Scientist: How does a small binder grip an exposed strand edge where charged side chains sit among greasy ones? That is the problem at this site on a DUF4279 domain-containing protein.

The target sequence is: MSMTSYIGLNVELPVREYEEESREKTLYIGQSFSDQGSLEEIQETKFPEKYVYEVTFDWWGLELSQYQDEEMYEENKQALHLLCDQMDAYLRPGEYFYLYTCWIGDESNLIEGEISLPLKDWYREGMELREQTLIRFVKNES

The starting minibinder, 70 residues long, is: MKEANFKFNHRLEDGSIQTLVIDNLPPEEEAEAEARRLVEEQAPDASEEDKEAMIAALTDFLLMLIKIFQ

Here is the predicted structure of the unmutated complex.
């Protein structure tokens, strides 16, 4: 059973298909490995935004939880920073993107909670960002 | 800043969705007690099983919020 993440926003992103020869741990944003039914479910139930993408780091969703060992927590923190940095390049001040993490197959589950975070300086030491939480990352005006 | 109300949603055993409103964040050591108070106040007619499940899940949600916003 695997965990994945989805993002929703009103800016179209450049996406690429996964290539097996790349073995480096990288942030992957795309639609090519996703079940199209799952993307439609997320778009209908989680995001009002025009574009929905699946996002993984080393084939795993971007959760920060107390169940992760230190290495996994740090890797997911790095992936979230990379995601927010990439979104910063595409978003204008005042714009935002949504992030939603869940187990594959559970896309129809309800949103357990909603929070908003700044696109920059969102991290607090030891924080959790759990599955089934709808997170809005907002790019502040300055 | 403490102007934001947080919403917590939980699916009950009968399939319905219970929404609970959080209007204040307690100290970390009081999170379970606050979750219990909110469940008893806002979902008094839920079954004992559903109440305990909501209290456990809401406690975890409150702890997450505390680390982010306090």
């Amino acid at each position: 059973m695997s965990m994945t993440s989805y993002i929703g926003l009103n800016v179209e992103l450049p996406v690429r298909e996964y290539e097996e020869e790349s073995r480096e741990k990288t942030l992957y944003i795309g639609q090519s490995f996703s079940d199209q039914g799952s993307l439609e479910e997320i778009q209908e139930t989680k995001f009002p935004e025009k574009y929905v993408y699946e996002v993984t780091f080393d084939w795993w969703g971007l959760e920060l939880s107390q169940y992760q060992d230190e290495e996994m927590y740090e890797e997911n923190k790095q992936a979230l920073h990379l995601l927010c940095d990439q979104m910063d390049a595409y978003l204008r001040p005042g714009e935002y993107f949504y992030l939603y993490t869940c187990w594959i197959g559970d896309e129809s589950n309800l949103i357990e909670g909603e929070i908003s975070l700044p696109l920059k300086d969102w991290y607090r030491e030891g924080m959790e960002l759990r599955e089934q939480t709808l997170i809005r990352f907002v790019k502040n005006e300055s | 800043m403490k102007e934001a109300n947080f919403k917590f949603n939980h699916r009950l055993e009968d399939g319905s969705i219970q929404t609970l409103v959080i209007d204040n964040l307690p100290p970390e050591e009081e999170a379970e007690a606050e979750a219990r108070r909110l469940v008893e106040e806002q979902a008094p007619d839920a079954s004992e099983e559903d109440k305990e499940a909501m209290i456990a899940a809401l406690t975890d949600f409150l702890l997450m919020l505390i680390k982010i916003f306090q």

Colleague: It has to satisfy backbone hydrogen bonds while covering nonpolar surface. The structures and binding effects here are all predictions, not measurements. At the start, the binder's first strand pairs with the target at Glu112, and its second helix lies over target Gly113, Ile115, Leu117 and the loop around Met127. This design is our reference until another improves on it.

Scientist: What happens with Gln18 to Phe in the binder's second strand and Ile68 to Leu in its second helix?

Colleague: The modelled interaction gets weaker. Position 18 has no lasting target contact either way, and Leu68 rests against target Met127 as Ile did. Binder Lys7 and Asn9 gain hydrogen bonds to target Glu114, while binder Phe8 leaves target Glu112. These contacts don't readily explain the decline.

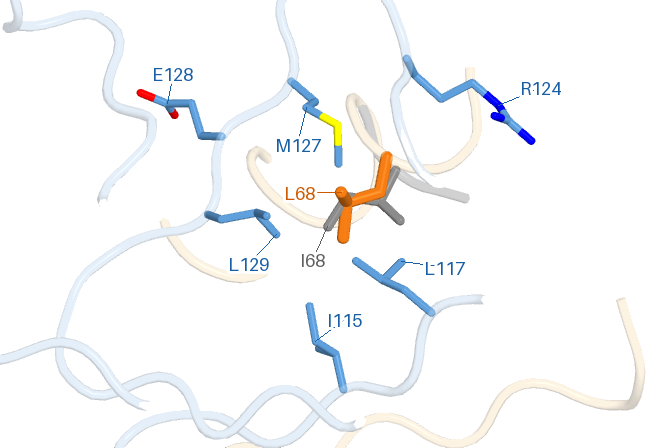
Binder Ile68 to Leu, with the old side chain gray, the new one orange, and target residues including Leu117 and Met127 blue. The close-ups each come from a single predicted structure, whose polar contacts are dashed; the text counts only contacts that most of the models share.

Scientist: And Lys7 to His in the first strand, with Phe61 to Ser in the helix?

Colleague: That is expected to hurt badly. In the reference, Lys7 only grazes the target strand, while Phe61 covers target Gly113. The variant cannot be placed reliably. Glycine leaves room for a ring to lie against the backbone, so serine may be too small and polar, though either edit could be responsible.

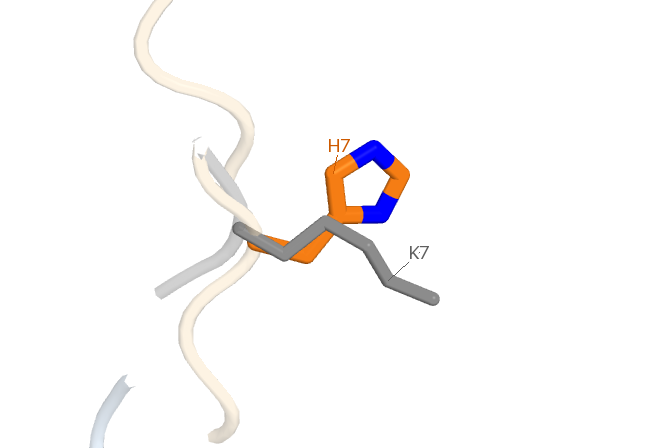
Binder Lys7 to His, superimposed on the reference pose, with no target residue near enough to draw.

Scientist: What about Lys7 to Leu with Ile68 to Val?

Colleague: The modelled interaction gets much weaker, and no dependable arrangement emerges. Leucine removes a positive charge near target Glu112 and Glu114, and valine shortens the side chain that met target Met127. Both losses could matter.

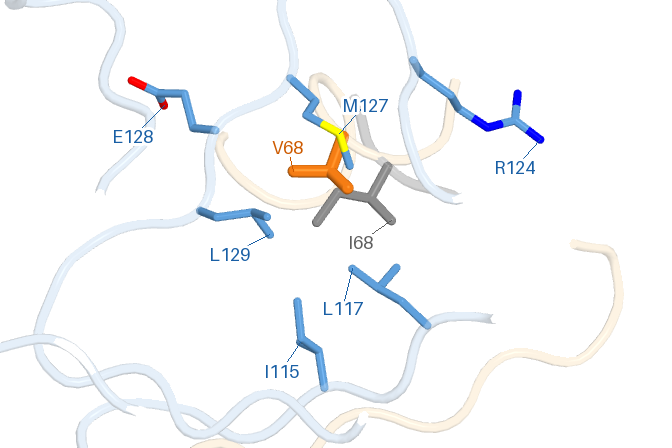
Binder Ile68 to Val, with target Ile115, Leu117 and Met127.

Scientist: Suppose both edits fall in the first strand, Asn9 to Lys and His10 to Ser?

Colleague: This is expected to be a far weaker binder, with an uncertain position on the target. His10 only brushed target Leu110, but Asn9 hydrogen-bonded to the backbone of target Ile111 and Glu112. A long, charged lysine probably fits that strand edge less well than a compact amide.

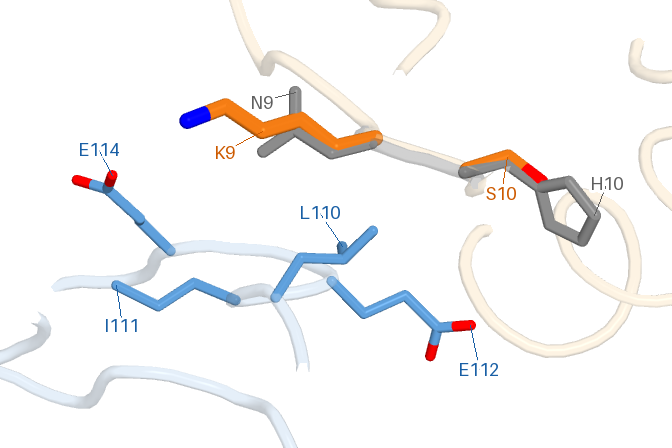
Binder Asn9 to Lys and His10 to Ser, overlaid on the reference pose beside target Leu110, Ile111, Glu112 and Glu114.

Scientist: And in the helix, Phe61 to Thr with Met64 to Tyr?

Colleague: They are expected to hurt a great deal. Threonine removes the ring over target Gly113, and a stiffer tyrosine replaces the flexible methionine lying along target Glu128 and Arg130. Without a trustworthy pose, the new contacts are unknown.

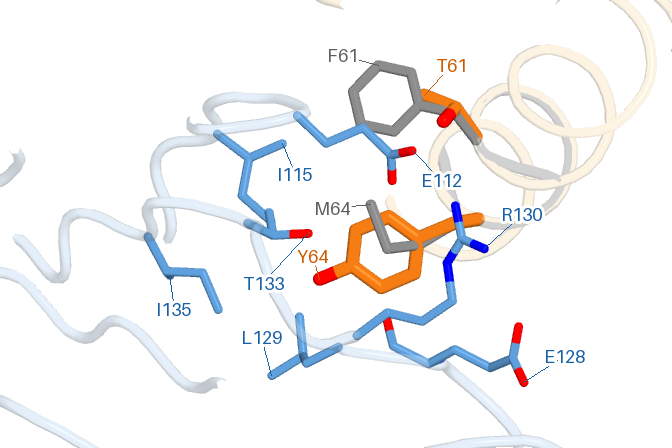
Binder Phe61 to Thr and Met64 to Tyr, overlaid on the reference pose near target Ile115, Glu128 and Arg130.

Scientist: How does Asp60 to Arg fare alongside Ile68 to Leu?

Colleague: The modelled interaction weakens sharply, leaving no clear binding mode. Asp60, on the helix, was at the fringe of target Arg130, so an arginine there may be repelled. Leucine also reshapes the side chain that met target Met127.

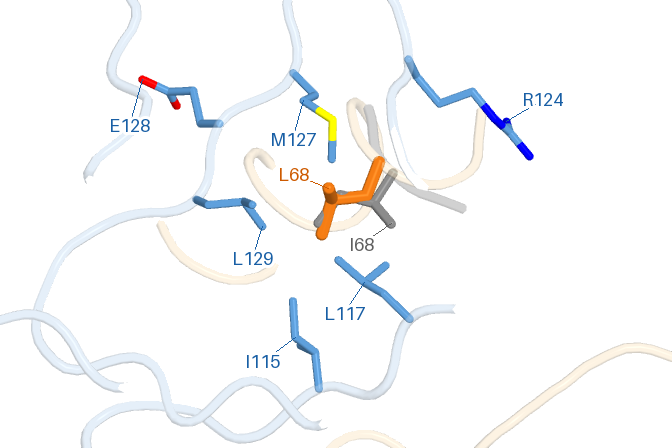
Binder Ile68 to Leu, with target Leu117, Arg124 and Met127.

Scientist: What do Gln18 to Ala and Ala57 to Lys do?

Colleague: The modelled interaction gets stronger. Ala57 hardly reached target Glu112 from the helix, whereas the longer, positive lysine forms a salt bridge with it. Position 18 still has no steady contact. Binder Lys7 and Asn9 gain bonds to target Glu114 and binder Phe8 loses its packing, but that also happened in the design containing Phe18, so the salt bridge is the likelier explanation. Both edits enter the reference.

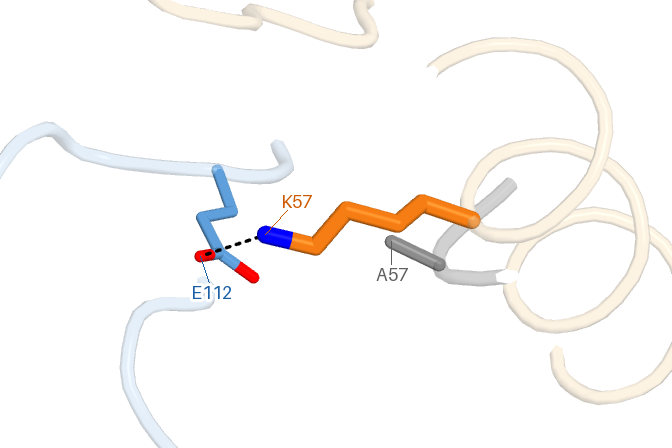
Binder Ala57 to Lys, with target Glu112.

Scientist: From there, what about Lys2 to Ser and Phe6 to Ala?

Colleague: This is expected to be a much stronger binder. Position 2, in a loop, has no stable target contact before or after. On the first strand, Phe6 pressed against target Ile115, while alanine only skims that residue and Glu114. Lost contact doesn't explain a gain, though removing the ring might let the strands settle together. Neither edit is tested alone, and both are carried into the new reference.

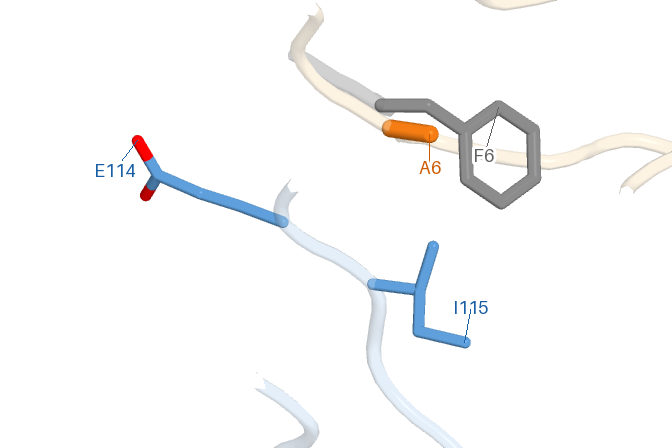
Binder Phe6 to Ala, with target Glu114 and Ile115.

Scientist: How about Asn9 to Gln with Phe61 to His?

Colleague: The modelled interaction becomes far weaker, with no reliable placement. In the reference, Asn9 touches target Leu110 and hydrogen-bonds to Ile111, Glu112 and Glu114. Glutamine's extra carbon may misplace the amide, while histidine offers a smaller, more polar ring to target Gly113.

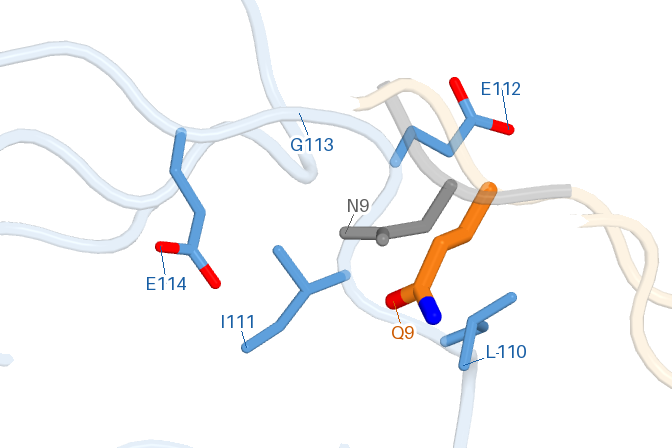
Binder Asn9 to Gln, with target Leu110 through Glu114.

Scientist: And Lys57 to Arg with Ile68 to Leu?

Colleague: That pair is expected to hurt. Arginine keeps the salt bridge to target Glu112, and leucine reaches target Leu117 as well as Met127. The contacts give no clear reason, so preserving charge and greasiness seems not to be enough.

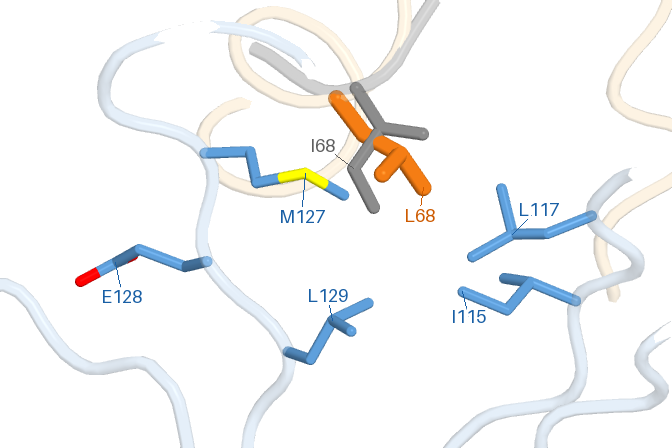
Binder Ile68 to Leu, with target Ile115, Leu117 and Met127.

Scientist: What comes of Phe8 to Asn in the first strand, plus Asp60 to Ser?

Colleague: It is expected to be a weaker binder. Both original residues made only glancing contact. Now Asn8 hydrogen-bonds to the backbone of target Glu112, and Ser60 to target Arg130. Such bonds compete with water, and may not repay the loss of a ring and a negative charge.

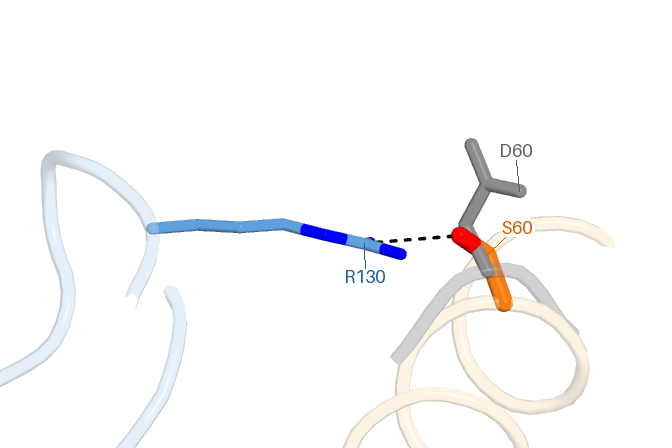
Binder Asp60 to Ser, with target Arg130.

Scientist: What about His10 to Asp, with Phe69 to Leu near the helix's end?

Colleague: The modelled interaction gets much weaker. Position 10 stays at the margin of target Leu110. Leu69 loses the ring's contact with target Leu117 and merely brushes Arg124, and the bridge from binder Lys57 to target Glu112 disappears. Both the lost packing and the lost charge pair plausibly contribute.

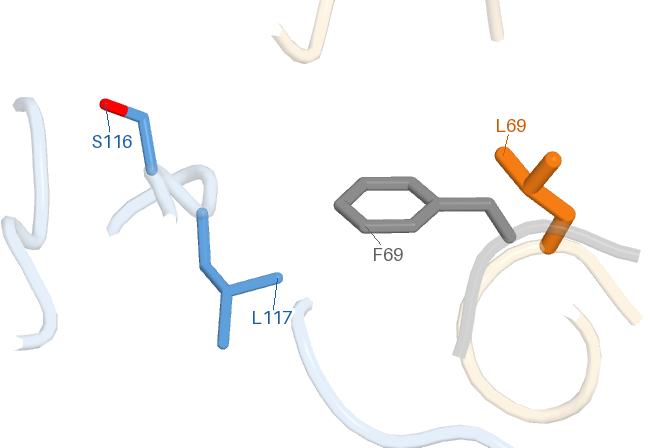
Binder Phe69 to Leu, with target Ser116 and Leu117.

Scientist: Suppose the design has Ala6 to Tyr and Ile68 to Asn?

Colleague: Those edits are expected to hurt greatly. Tyr6 restores aromatic contact with target Ile115. Asn68 stays against target Met127 and bonds to the backbone of Glu128, while binder Asp60 gains a salt bridge to target Arg130. Despite those additions, the result fits the idea that position 6 prefers little bulk and position 68 a nonpolar group.

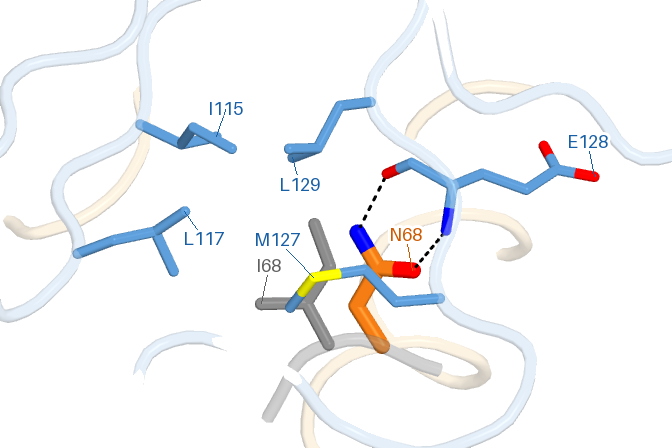
Binder Ile68 to Asn, with target Leu117, Met127 and Glu128.

Scientist: And Phe8 to Arg together with Phe61 to Arg?

Colleague: A far weaker binder is expected, with no settled pose. Phe8 scarcely met target Glu112, but Phe61 covered Gly113. Although target glutamates lie nearby, flexible charged chains probably cannot replace what the rings give to the interface or the binder's own fold.

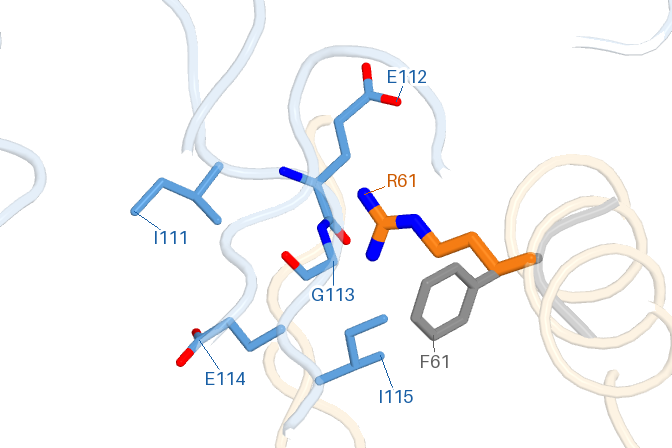
Binder Phe61 to Arg, superimposed on the reference pose beside target Ile111 through Ile115.

Scientist: How does Asp60 to Glu do with Ile68 to Leu?

Colleague: The modelled interaction weakens greatly. Asp60 lightly touched target Arg130, while Glu60 finds no consistent partner. Leu68 keeps target Met127 and adds Leu129. These small shifts don't account for so large a drop.

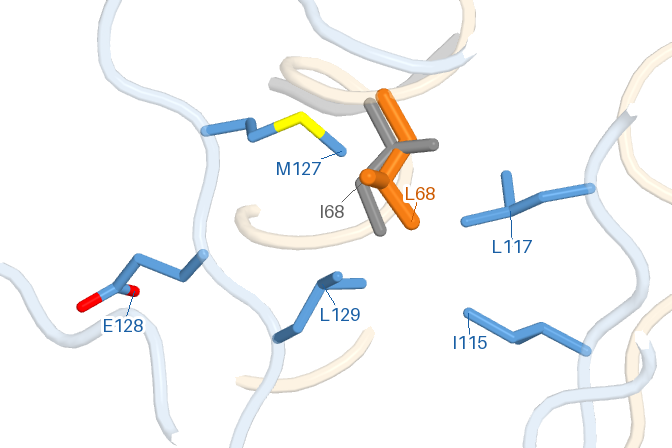
Binder Ile68 to Leu, with target Met127, Glu128 and Leu129.

Scientist: What if Phe8 to Asn comes with Asp60 to Ile?

Colleague: This is expected to be a much weaker binder. Asn8 again bonds to the backbone of target Glu112, but Ile60 loses the light contact with target Arg130, and the binder shifts. Only position 60 differs from the design with Asn8 and Ser60, so isoleucine is the poorer choice in that setting, perhaps because it offers the arginine no polar partner.

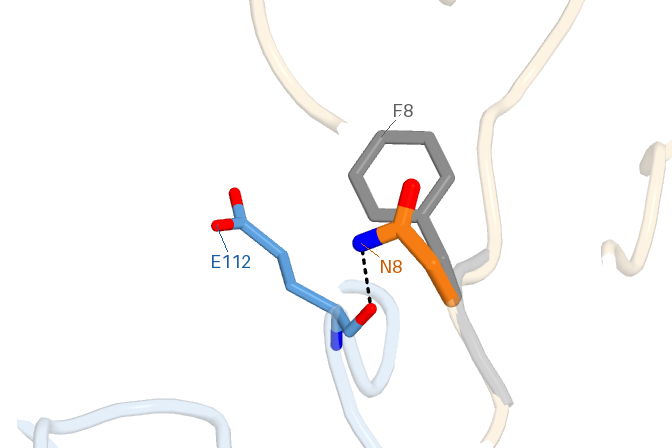
Binder Phe8 to Asn, with target Glu112.

Scientist: And Asn9 to His with Ile68 to Gln?

Colleague: The modelled interaction gets far weaker. His9 spreads along the target strand and keeps the bonds to Glu112 and Glu114, but loses the one to the Ile111 backbone. Gln68 retains target Met127 and bonds to the backbone of Glu128, and binder Asp60 bridges to target Arg130. The missing bond, or a polar amide beside methionine, may outweigh those gains.

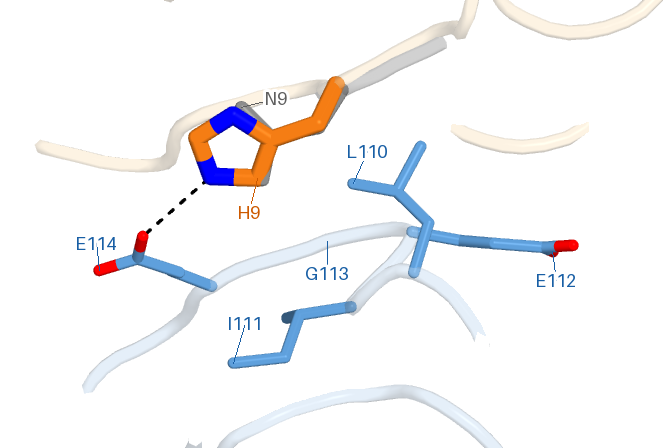
Binder Asn9 to His, with target Leu110 through Glu114.

Scientist: Which design comes out best overall?

Colleague: The one carrying Lys2 to Ser, Phe6 to Ala, Gln18 to Ala and Ala57 to Lys. It has a confidently modelled interface and is expected to be a much stronger binder than the start.

Its sequence is: MSEANAKFNHRLEDGSIATLVIDNLPPEEEAEAEARRLVEEQAPDASEEDKEAMIAKLTDFLLMLIKIFQ

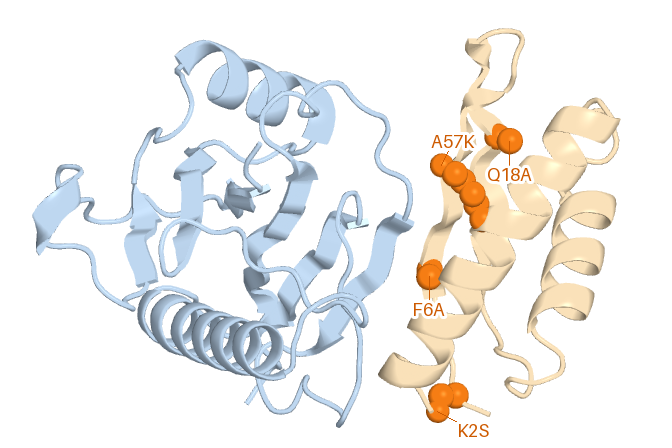
The whole final complex, with the target pale blue, the binder pale orange, and side chains that differ from the start as orange spheres.

Scientist: So what does this target want from a binder?

Colleague: The predictions favor backbone pairing from binder Lys7 and Asn9 to target Glu114 and Glu112, with the compact Asn9 also bonding to target Ile111. They favor nonpolar cover around that pairing: binder Ile17 on target Leu110, Phe61 on target Gly113, Met64 along target Glu128 and Arg130, Ile68 on target Met127, and Phe69 on target Leu117. Positive binder side chains, Lys57 and Lys67, meet target Glu112 and Glu128 respectively.

Because the edits come in pairs, individual preferences remain inferences. The predictions lean toward keeping binder position 6 small and retaining Asp60 and the particular shape of Ile68. They argue against enlarging Asn9, giving up the rings at 61 and 69, or trading nonpolar side chains for extra hydrogen bonds.